# Nanobody substitutions against an Olsenella integration host factor

The target was the actinobacterial-type integration host factor from Olsenella.

Target sequence: MDNSEYLPKHTTEERVGYLRLAQEARHERAETCRRLKRGEMTVCQFLSARTKVTEGTRLRKLVMSVPGYGVAKAERLLVELGLDGGRRVSSLGPNQRACLVAALD

Starting nanobody, numbered sequentially along the chain: EVQLVESGGGLVQAGGSLRLSCAASGSGIDFIIMRWYRQAPGKQRELVASIIRSIPPNYVDSVKGRFTISRDNAENTLYLQMNSLKPEDTAVYYCWDFDIKPGRASYWGQGTQVTVSS

Here is the predicted structure of the unmutated complex.
């Protein structure tokens, strides 16, 4: 039995396409986080966008993108809110989203 | 049902002090975030002070060193000690509390008037 038949196979074009999408997502996340850092976007706006980029953002990265939040302060806040910094925005329930908005905006 | 009631407001001369209280009623309350806001006539409501659990309190610059926010979790009461009051502190002061439990969220008090005369 040939096990290779149930493993995903990708053409060169498909692999280049996946790399391009990944690079675009990294650039979009960096730009979105930069807007947060400059105060051009609120946490409420970030969470309400519900894009692949915003929903895939880790909580630590989100909080550290807010003006005045460095590594230590962001970790302290997440601990006090009972939220793991490794979680992605997509994993948040409605009250947890409201909690972050209240704490950070 | 959770209700917030502010008290302790009044008329005071500049340089004086007041202590505001915000009492919460209801069962199973766990306020993660507790705040005082104020609203002067013709102005937008502004944050004055905030507590998140055991994190050191946060204050708007204009009240730092003069106001102290504190809480008593056993009595579900939030306080604002206001010292060295100035006429520009004249406003209606509101407490605002956030409970993360499902079916809950934020609650506002009705407000208490603080008037500082020169």
């Amino acid at each position: 039995m040939d096990n290779s038949e149930y493993l995903p196979k990708h053409t060169t074009e498909e692999r280049v396409g996946y790399l391009r999408l990944a690079q675009e997502a990294r650039h979009e996340r960096a730009e979105t986080c930069r807007r947060l850092k400059r105060g051009e976007m609120t946490v409420c706006q970030f969470l309400s966008a519900r894009t692949k980029v915003t929903e895939g953002t880790r909580l630590r990265k989100l909080v550290m993108s807010v003006p005045g939040y460095g590594v230590a302060k962001a970790e302290r806040l997440l601990v006090e809110l009972g939220l793991d910094g490794g979680r992605r925005v997509s994993s948040l329930g409605p009250n947890q989203r409201a909690c972050l908005v209240a704490a950070l905006d | 049902e959770v209700q917030l009631v502010e008290s302790g407001g009044g008329l005071v001369q500049a340089g004086g002090s007041l202590r505001l209280s915000c009492a919460a009623s209801g069962s199973g309350i766990d306020f993660i975030i507790m705040r005082w806001y104020r609203q002067a006539p013709g102005k937008q409501r502004e944050l004055v002070a905030s507590i998140i659990r055991s994190i050191p309190p946060n204050y708007v610059d204009s009240v730092k060193g003069r106001f102290t926010i504190s809480r008593d979790n056993a009595e579900n009461t939030l306080y604002l000690q206001m010292n060295s009051l100035k006429p520009e502190d004249t406003a209606v002061y509101y407490c605002w509390d956030f409970d993360i439990k499902p079916g809950r969220a934020s609650y506002w008090g009705q407000g208490t008037q603080v008037t500082v005369s020169s």

All structures and binding effects described here were computed, and none was measured.

1. With I32->F, I33->V and R35->K in the binder's CDR1, predicted affinity rose. I32 had touched only target L81, whereas F32 also reached C99 and A103, probably covering this nonpolar patch more fully. V33 still lay against target A102 and A103, and K35 kept the hydrogen bond to the A102 backbone while adding one to D105. The binder shifted, gaining a salt bridge from R53 to target E80 but losing hydrogen bonds to E80 and N95. All three substitutions were carried forward.

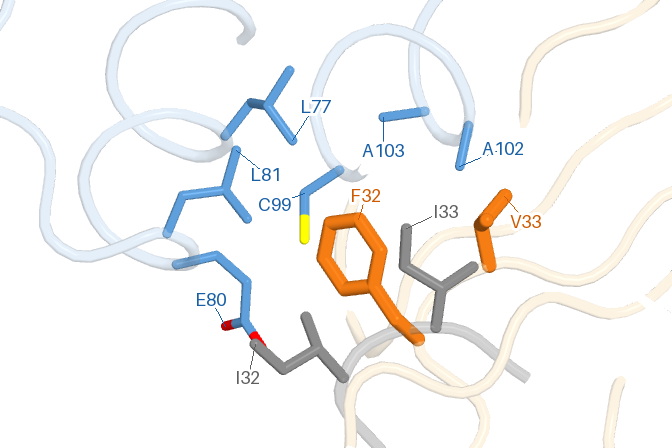
I32->F and I33->V near target L81, C99, A102 and A103, with old side chains gray, new ones orange and target residues blue. In every panel, a dashed line is a polar contact in that particular model; the text goes by what most predictions agree on, which may be fewer bonds.

2. The CDR3 mutant I100->M, R104->P was predicted to bind more tightly than the best design so far. M100 rested on target C99, as the isoleucine had. P104 gave up arginine's hydrogen bonds to target N95 but touched both N95 and A98. Proline may have stiffened the loop, although the contacts did not clearly explain the gain. Both substitutions were kept.

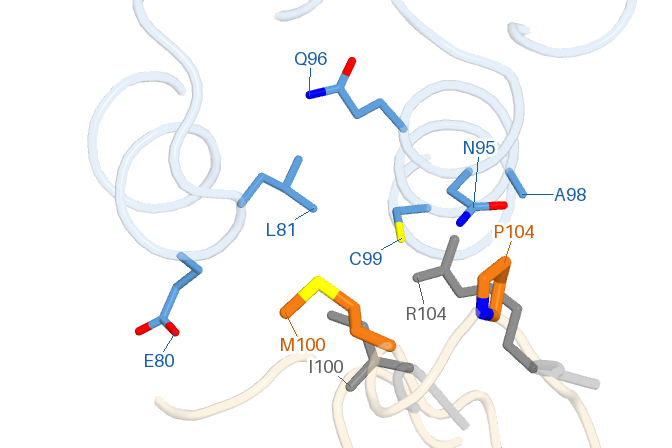
R104->P and I100->M beside target N95, A98 and C99.

3. K35->F in CDR1, with F98->Y and P104->V in CDR3, was strongly disfavored by the calculation. No reliable pose emerged, so explanations rested on the old contacts. Phenylalanine could not replace lysine's hydrogen bond to the target A102 backbone, and tyrosine added a hydroxyl to a ring that had lain on the target's nonpolar A98, C99 and A102.

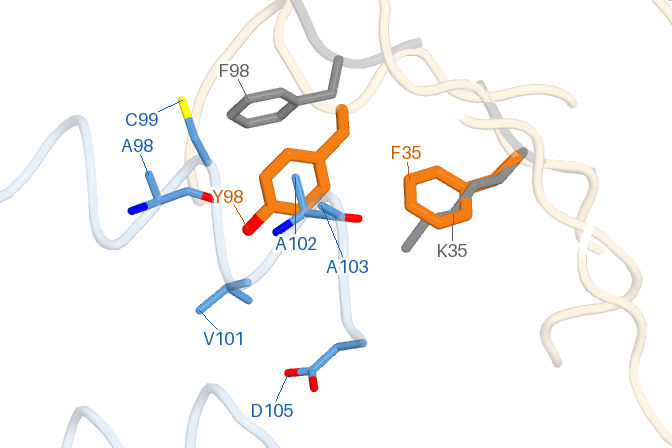
F98->Y and K35->F laid onto the earlier pose, with target A98, C99, A102 and D105.

4. For F32->L and K35->I in CDR1 plus S54->D in CDR2, predicted affinity fell sharply. The binder could not be placed with confidence. Leucine offered less surface to target L81, C99 and A103, and isoleucine lacked lysine's hydrogen-bonding group. S54 had bonded to target R76 through its backbone, and an aspartate there might have been repelled by nearby target E80.

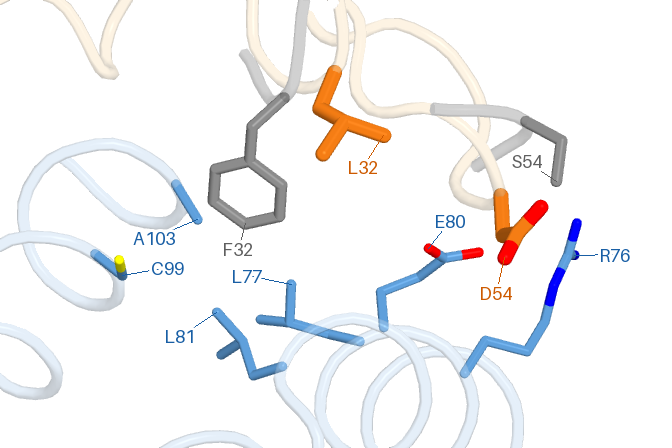
F32->L and S54->D laid onto the earlier pose, with target R76, E80, L81 and C99.

5. Together, I52->V, I55->F and P56->N in CDR2 were predicted to stabilize the complex. P56 had only grazed target K73 and R76, but N56 hydrogen-bonded to Y69 and the K73 backbone, suggesting that a small amide suited this polar edge. V52 touched target L77 as well as A103, while F55 retained target R76 and exchanged K73 and L77 for E80. Binder F32 also reached E80, though S54 lost its bond to target R76 and P104 left target A98. All three substitutions entered the best design so far.

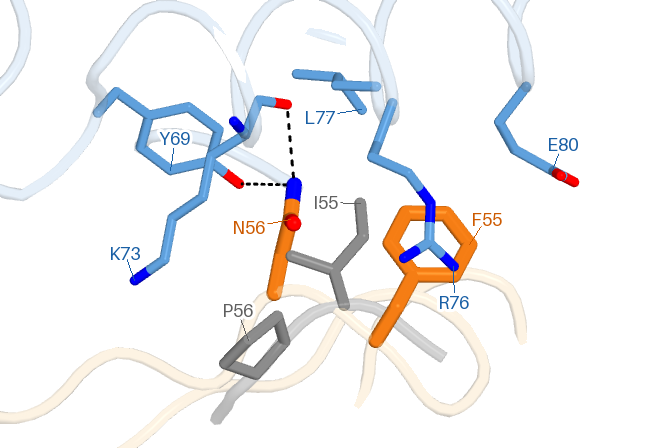
P56->N and I55->F beside target Y69, K73, R76 and E80.

6. The CDR1 pair F32->L and K35->M was predicted to bind far more weakly, and its pose was unresolved. F32 had spanned target E80, L81, C99 and A103, which leucine probably covered less well. Methionine resembled lysine in length but could not donate a hydrogen bond to the target A102 backbone. Either loss could have been responsible.

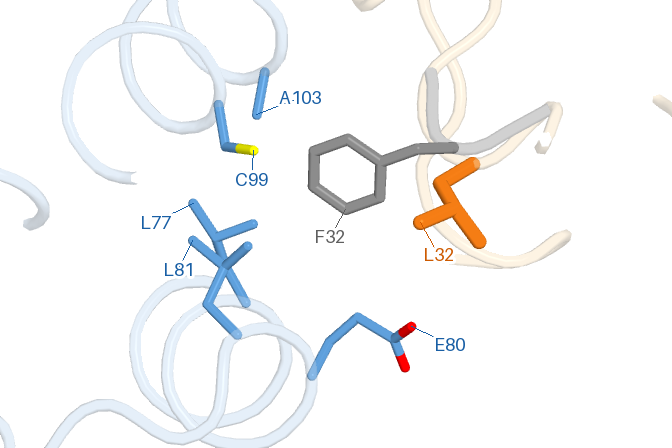
F32->L laid onto the earlier pose, with target E80, L81, C99 and A103.

7. The calculation strongly disfavored F32->R in CDR1 combined with N56->E and N58->V in CDR2. R32 merely brushed target C99, leaving most of the phenylalanine's patch uncovered. E56 formed a salt bridge with target R76, but the hydrogen bonds from binder positions 56 to 58 to target Y69 and K73 disappeared. The salt bridge and new bonds from S54 to target E80 apparently did not compensate.

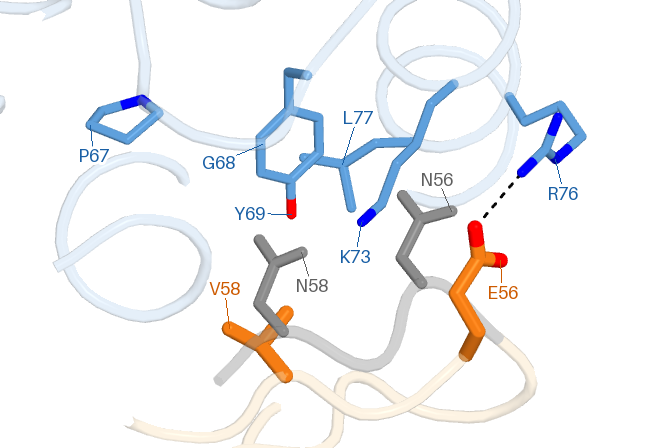
N56->E and N58->V beside target Y69, K73 and R76.

8. R53->P and N58->H in CDR2 brought a large fall in predicted affinity, with no dependable model of the complex. Proline removed the charge that had paired with target E80 and may have distorted the loop. Histidine might also have fitted poorly where N58 had touched target Y69 and bonded to K73.

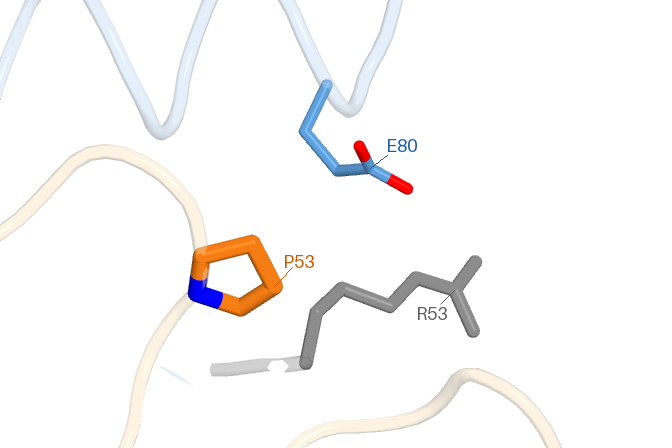
R53->P laid onto the earlier pose, with target E80.

9. In CDR3, F98->E and M100->L were predicted to destabilize the complex severely. The mutant's placement was uncertain. F98 had covered target A98, C99 and A102, where burying a carboxylate would probably be costly. Leucine was a milder change to the contact with target C99, but its effect was not isolated.

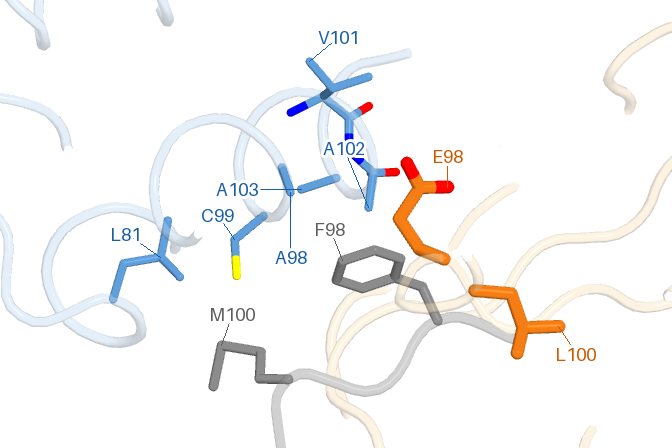
F98->E and M100->L laid onto the earlier pose, with target A98, C99 and A102.

10. The mutant carrying F32->W in CDR1 and F55->L and N56->Y in CDR2 was predicted to bind more weakly. Despite its size, W32 retained only target L81. L55 spread across target Y69, K73, R76 and L77, but Y56 lost asparagine's bond to Y69 and held K73 only through its own backbone. Binder P57 also lost its bond to K73. The larger rings at 32 and 56 seemed to fit less well.

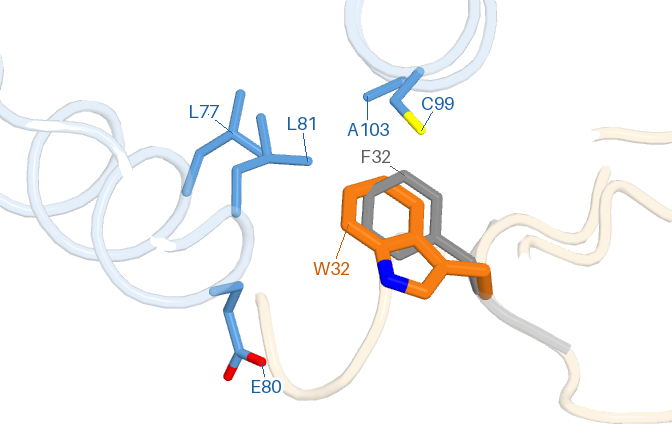
F32->W beside target E80, L81, C99 and A103.

11. With R53->K in CDR2 and F98->I and P104->T in CDR3, predicted affinity fell steeply. K53 kept the positive charge but not the salt bridge to target E80, perhaps because lysine had less reach. I98 lost target A102, and T104 made only faint contact with N95. The binder also shifted, separating its N56 from target Y69.

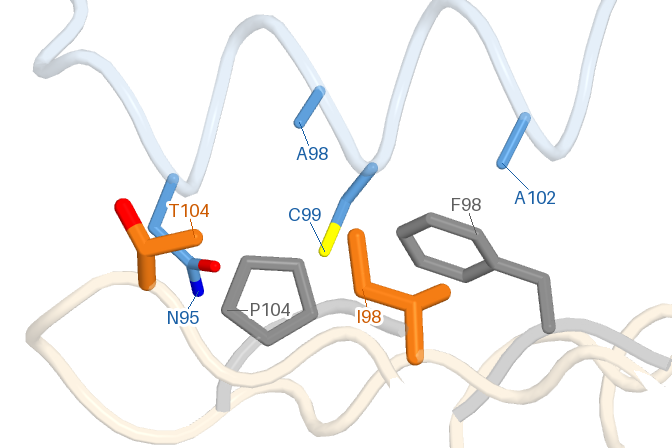
F98->I and P104->T beside target N95, A98, C99 and A102.

12. P57->I in CDR2, together with F98->P and P104->S in CDR3, was heavily disfavored by the calculation. No trustworthy pose was found. Proline at 98 removed the ring that had covered target A98, C99 and A102. Replacing the existing prolines may also have loosened the loops that met target K73 and N95.

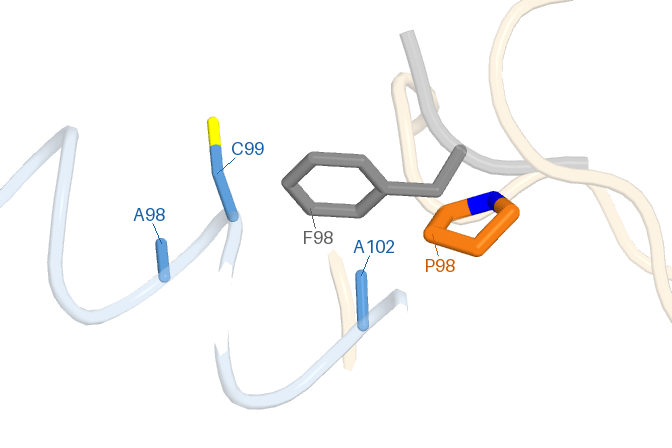
F98->P laid onto the earlier pose, with target A98, C99 and A102.

13. The adjacent CDR2 substitutions F55->Y, N56->W and P57->Y were predicted to destabilize the complex greatly. This stretch had engaged target Y69, K73, R76 and E80, but none of the new residues held a consistent contact. The binder moved, and its V52 lost target L77 while F32 and R53 stopped packing against E80. Three bulky rings were probably too much for this turn.

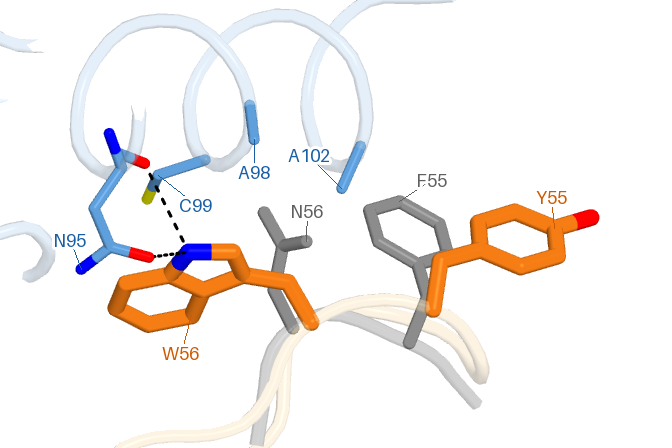
N56->W and F55->Y with target N95, A98, C99 and A102, the old binder laid onto the new pose.

14. Combining F32->Y in CDR1 with R53->T in CDR2 gave a mutant predicted to bind much more weakly. Its binding geometry remained unsettled. Threonine could not supply arginine's salt bridge to target E80, and the tyrosine hydroxyl may have been poorly accommodated among target L81, C99 and A103.

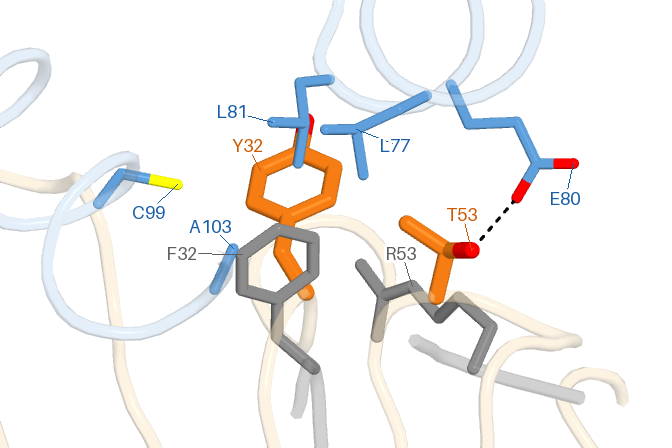
F32->Y and R53->T with target E80, L81, C99 and A103.

15. Predicted affinity fell with F32->H in CDR1 and N56->Y and N58->L in CDR2. The more polar H32 only skimmed target L81 and C99. Y56 and L58 still touched target K73, and L58 also Y69, but the hydrogen bonds of both asparagines were gone. Binder R53 traded its salt bridge for a bond to the target E80 backbone. Packing alone appeared to serve the Y69 and K73 edge less well.

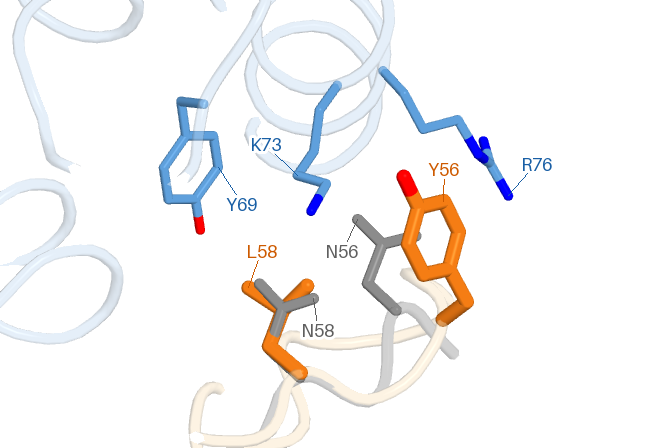
N56->Y and N58->L with target Y69, K73 and R76, the old binder laid onto the new pose.

16. F55->Y in CDR2 with W96->M in CDR3 was strongly disfavored by the calculation, which yielded no credible pose. F55 had lain against target R76 and E80, and binder W96 against target A102. Losing the broad indole may have weakened that packing or the support for CDR3, but an effect of the added hydroxyl could not be excluded.

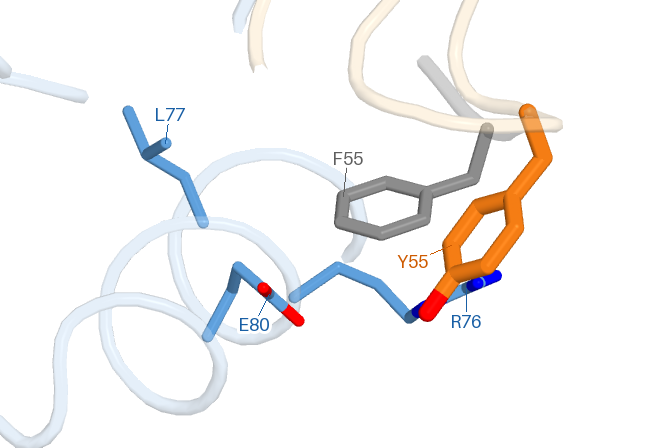
F55->Y laid onto the earlier pose, with target R76, L77 and E80.

The best design overall was mutant 5, which carried I32->F, I33->V, R35->K, I52->V, I55->F, P56->N, I100->M and R104->P. It was predicted to bind far more tightly than the starting nanobody, and its interface was modelled with confidence.

Final sequence: EVQLVESGGGLVQAGGSLRLSCAASGSGIDFFVMKWYRQAPGKQRELVASIVRSFNPNYVDSVKGRFTISRDNAENTLYLQMNSLKPEDTAVYYCWDFDMKPGPASYWGQGTQVTVSS

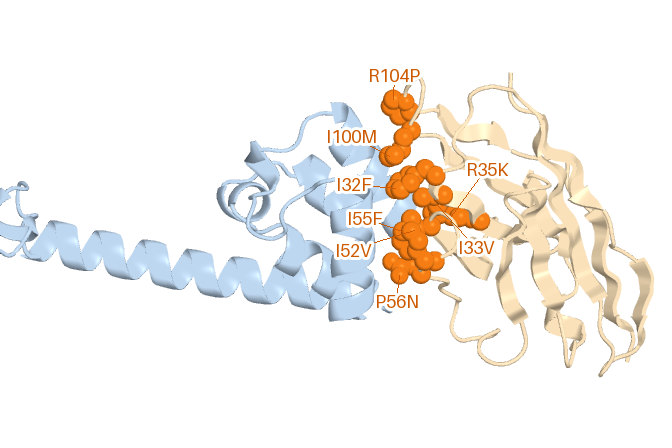
The final complex, with the target pale blue, the binder pale orange and side chains that differ from the start as orange spheres.

The predictions favored nonpolar cover for target L77, L81, A98, C99, A102 and A103, supplied by binder F32 and F98 alongside V33, V52, W96 and M100. At the margins, binder F55 lay on target R76 and E80, and P104 on target N95. The favored polar anchors were lysine at 35 for the target A102 backbone and arginine at 53 for target E80, with asparagines at 56 and 58 flanking P57 to bond to target Y69 and K73.

The calculation disfavored mutants that put polar or differently sized residues in place of F32 or F98, placed a nonpolar residue at 35, replaced R53, or traded the CDR2 asparagines for bulky, acidic or nonpolar side chains. Because substitutions always came in groups, these preferences were inferences, but together they pointed to well-fitted phenylalanines on the nonpolar helical surface with specific polar contacts around them.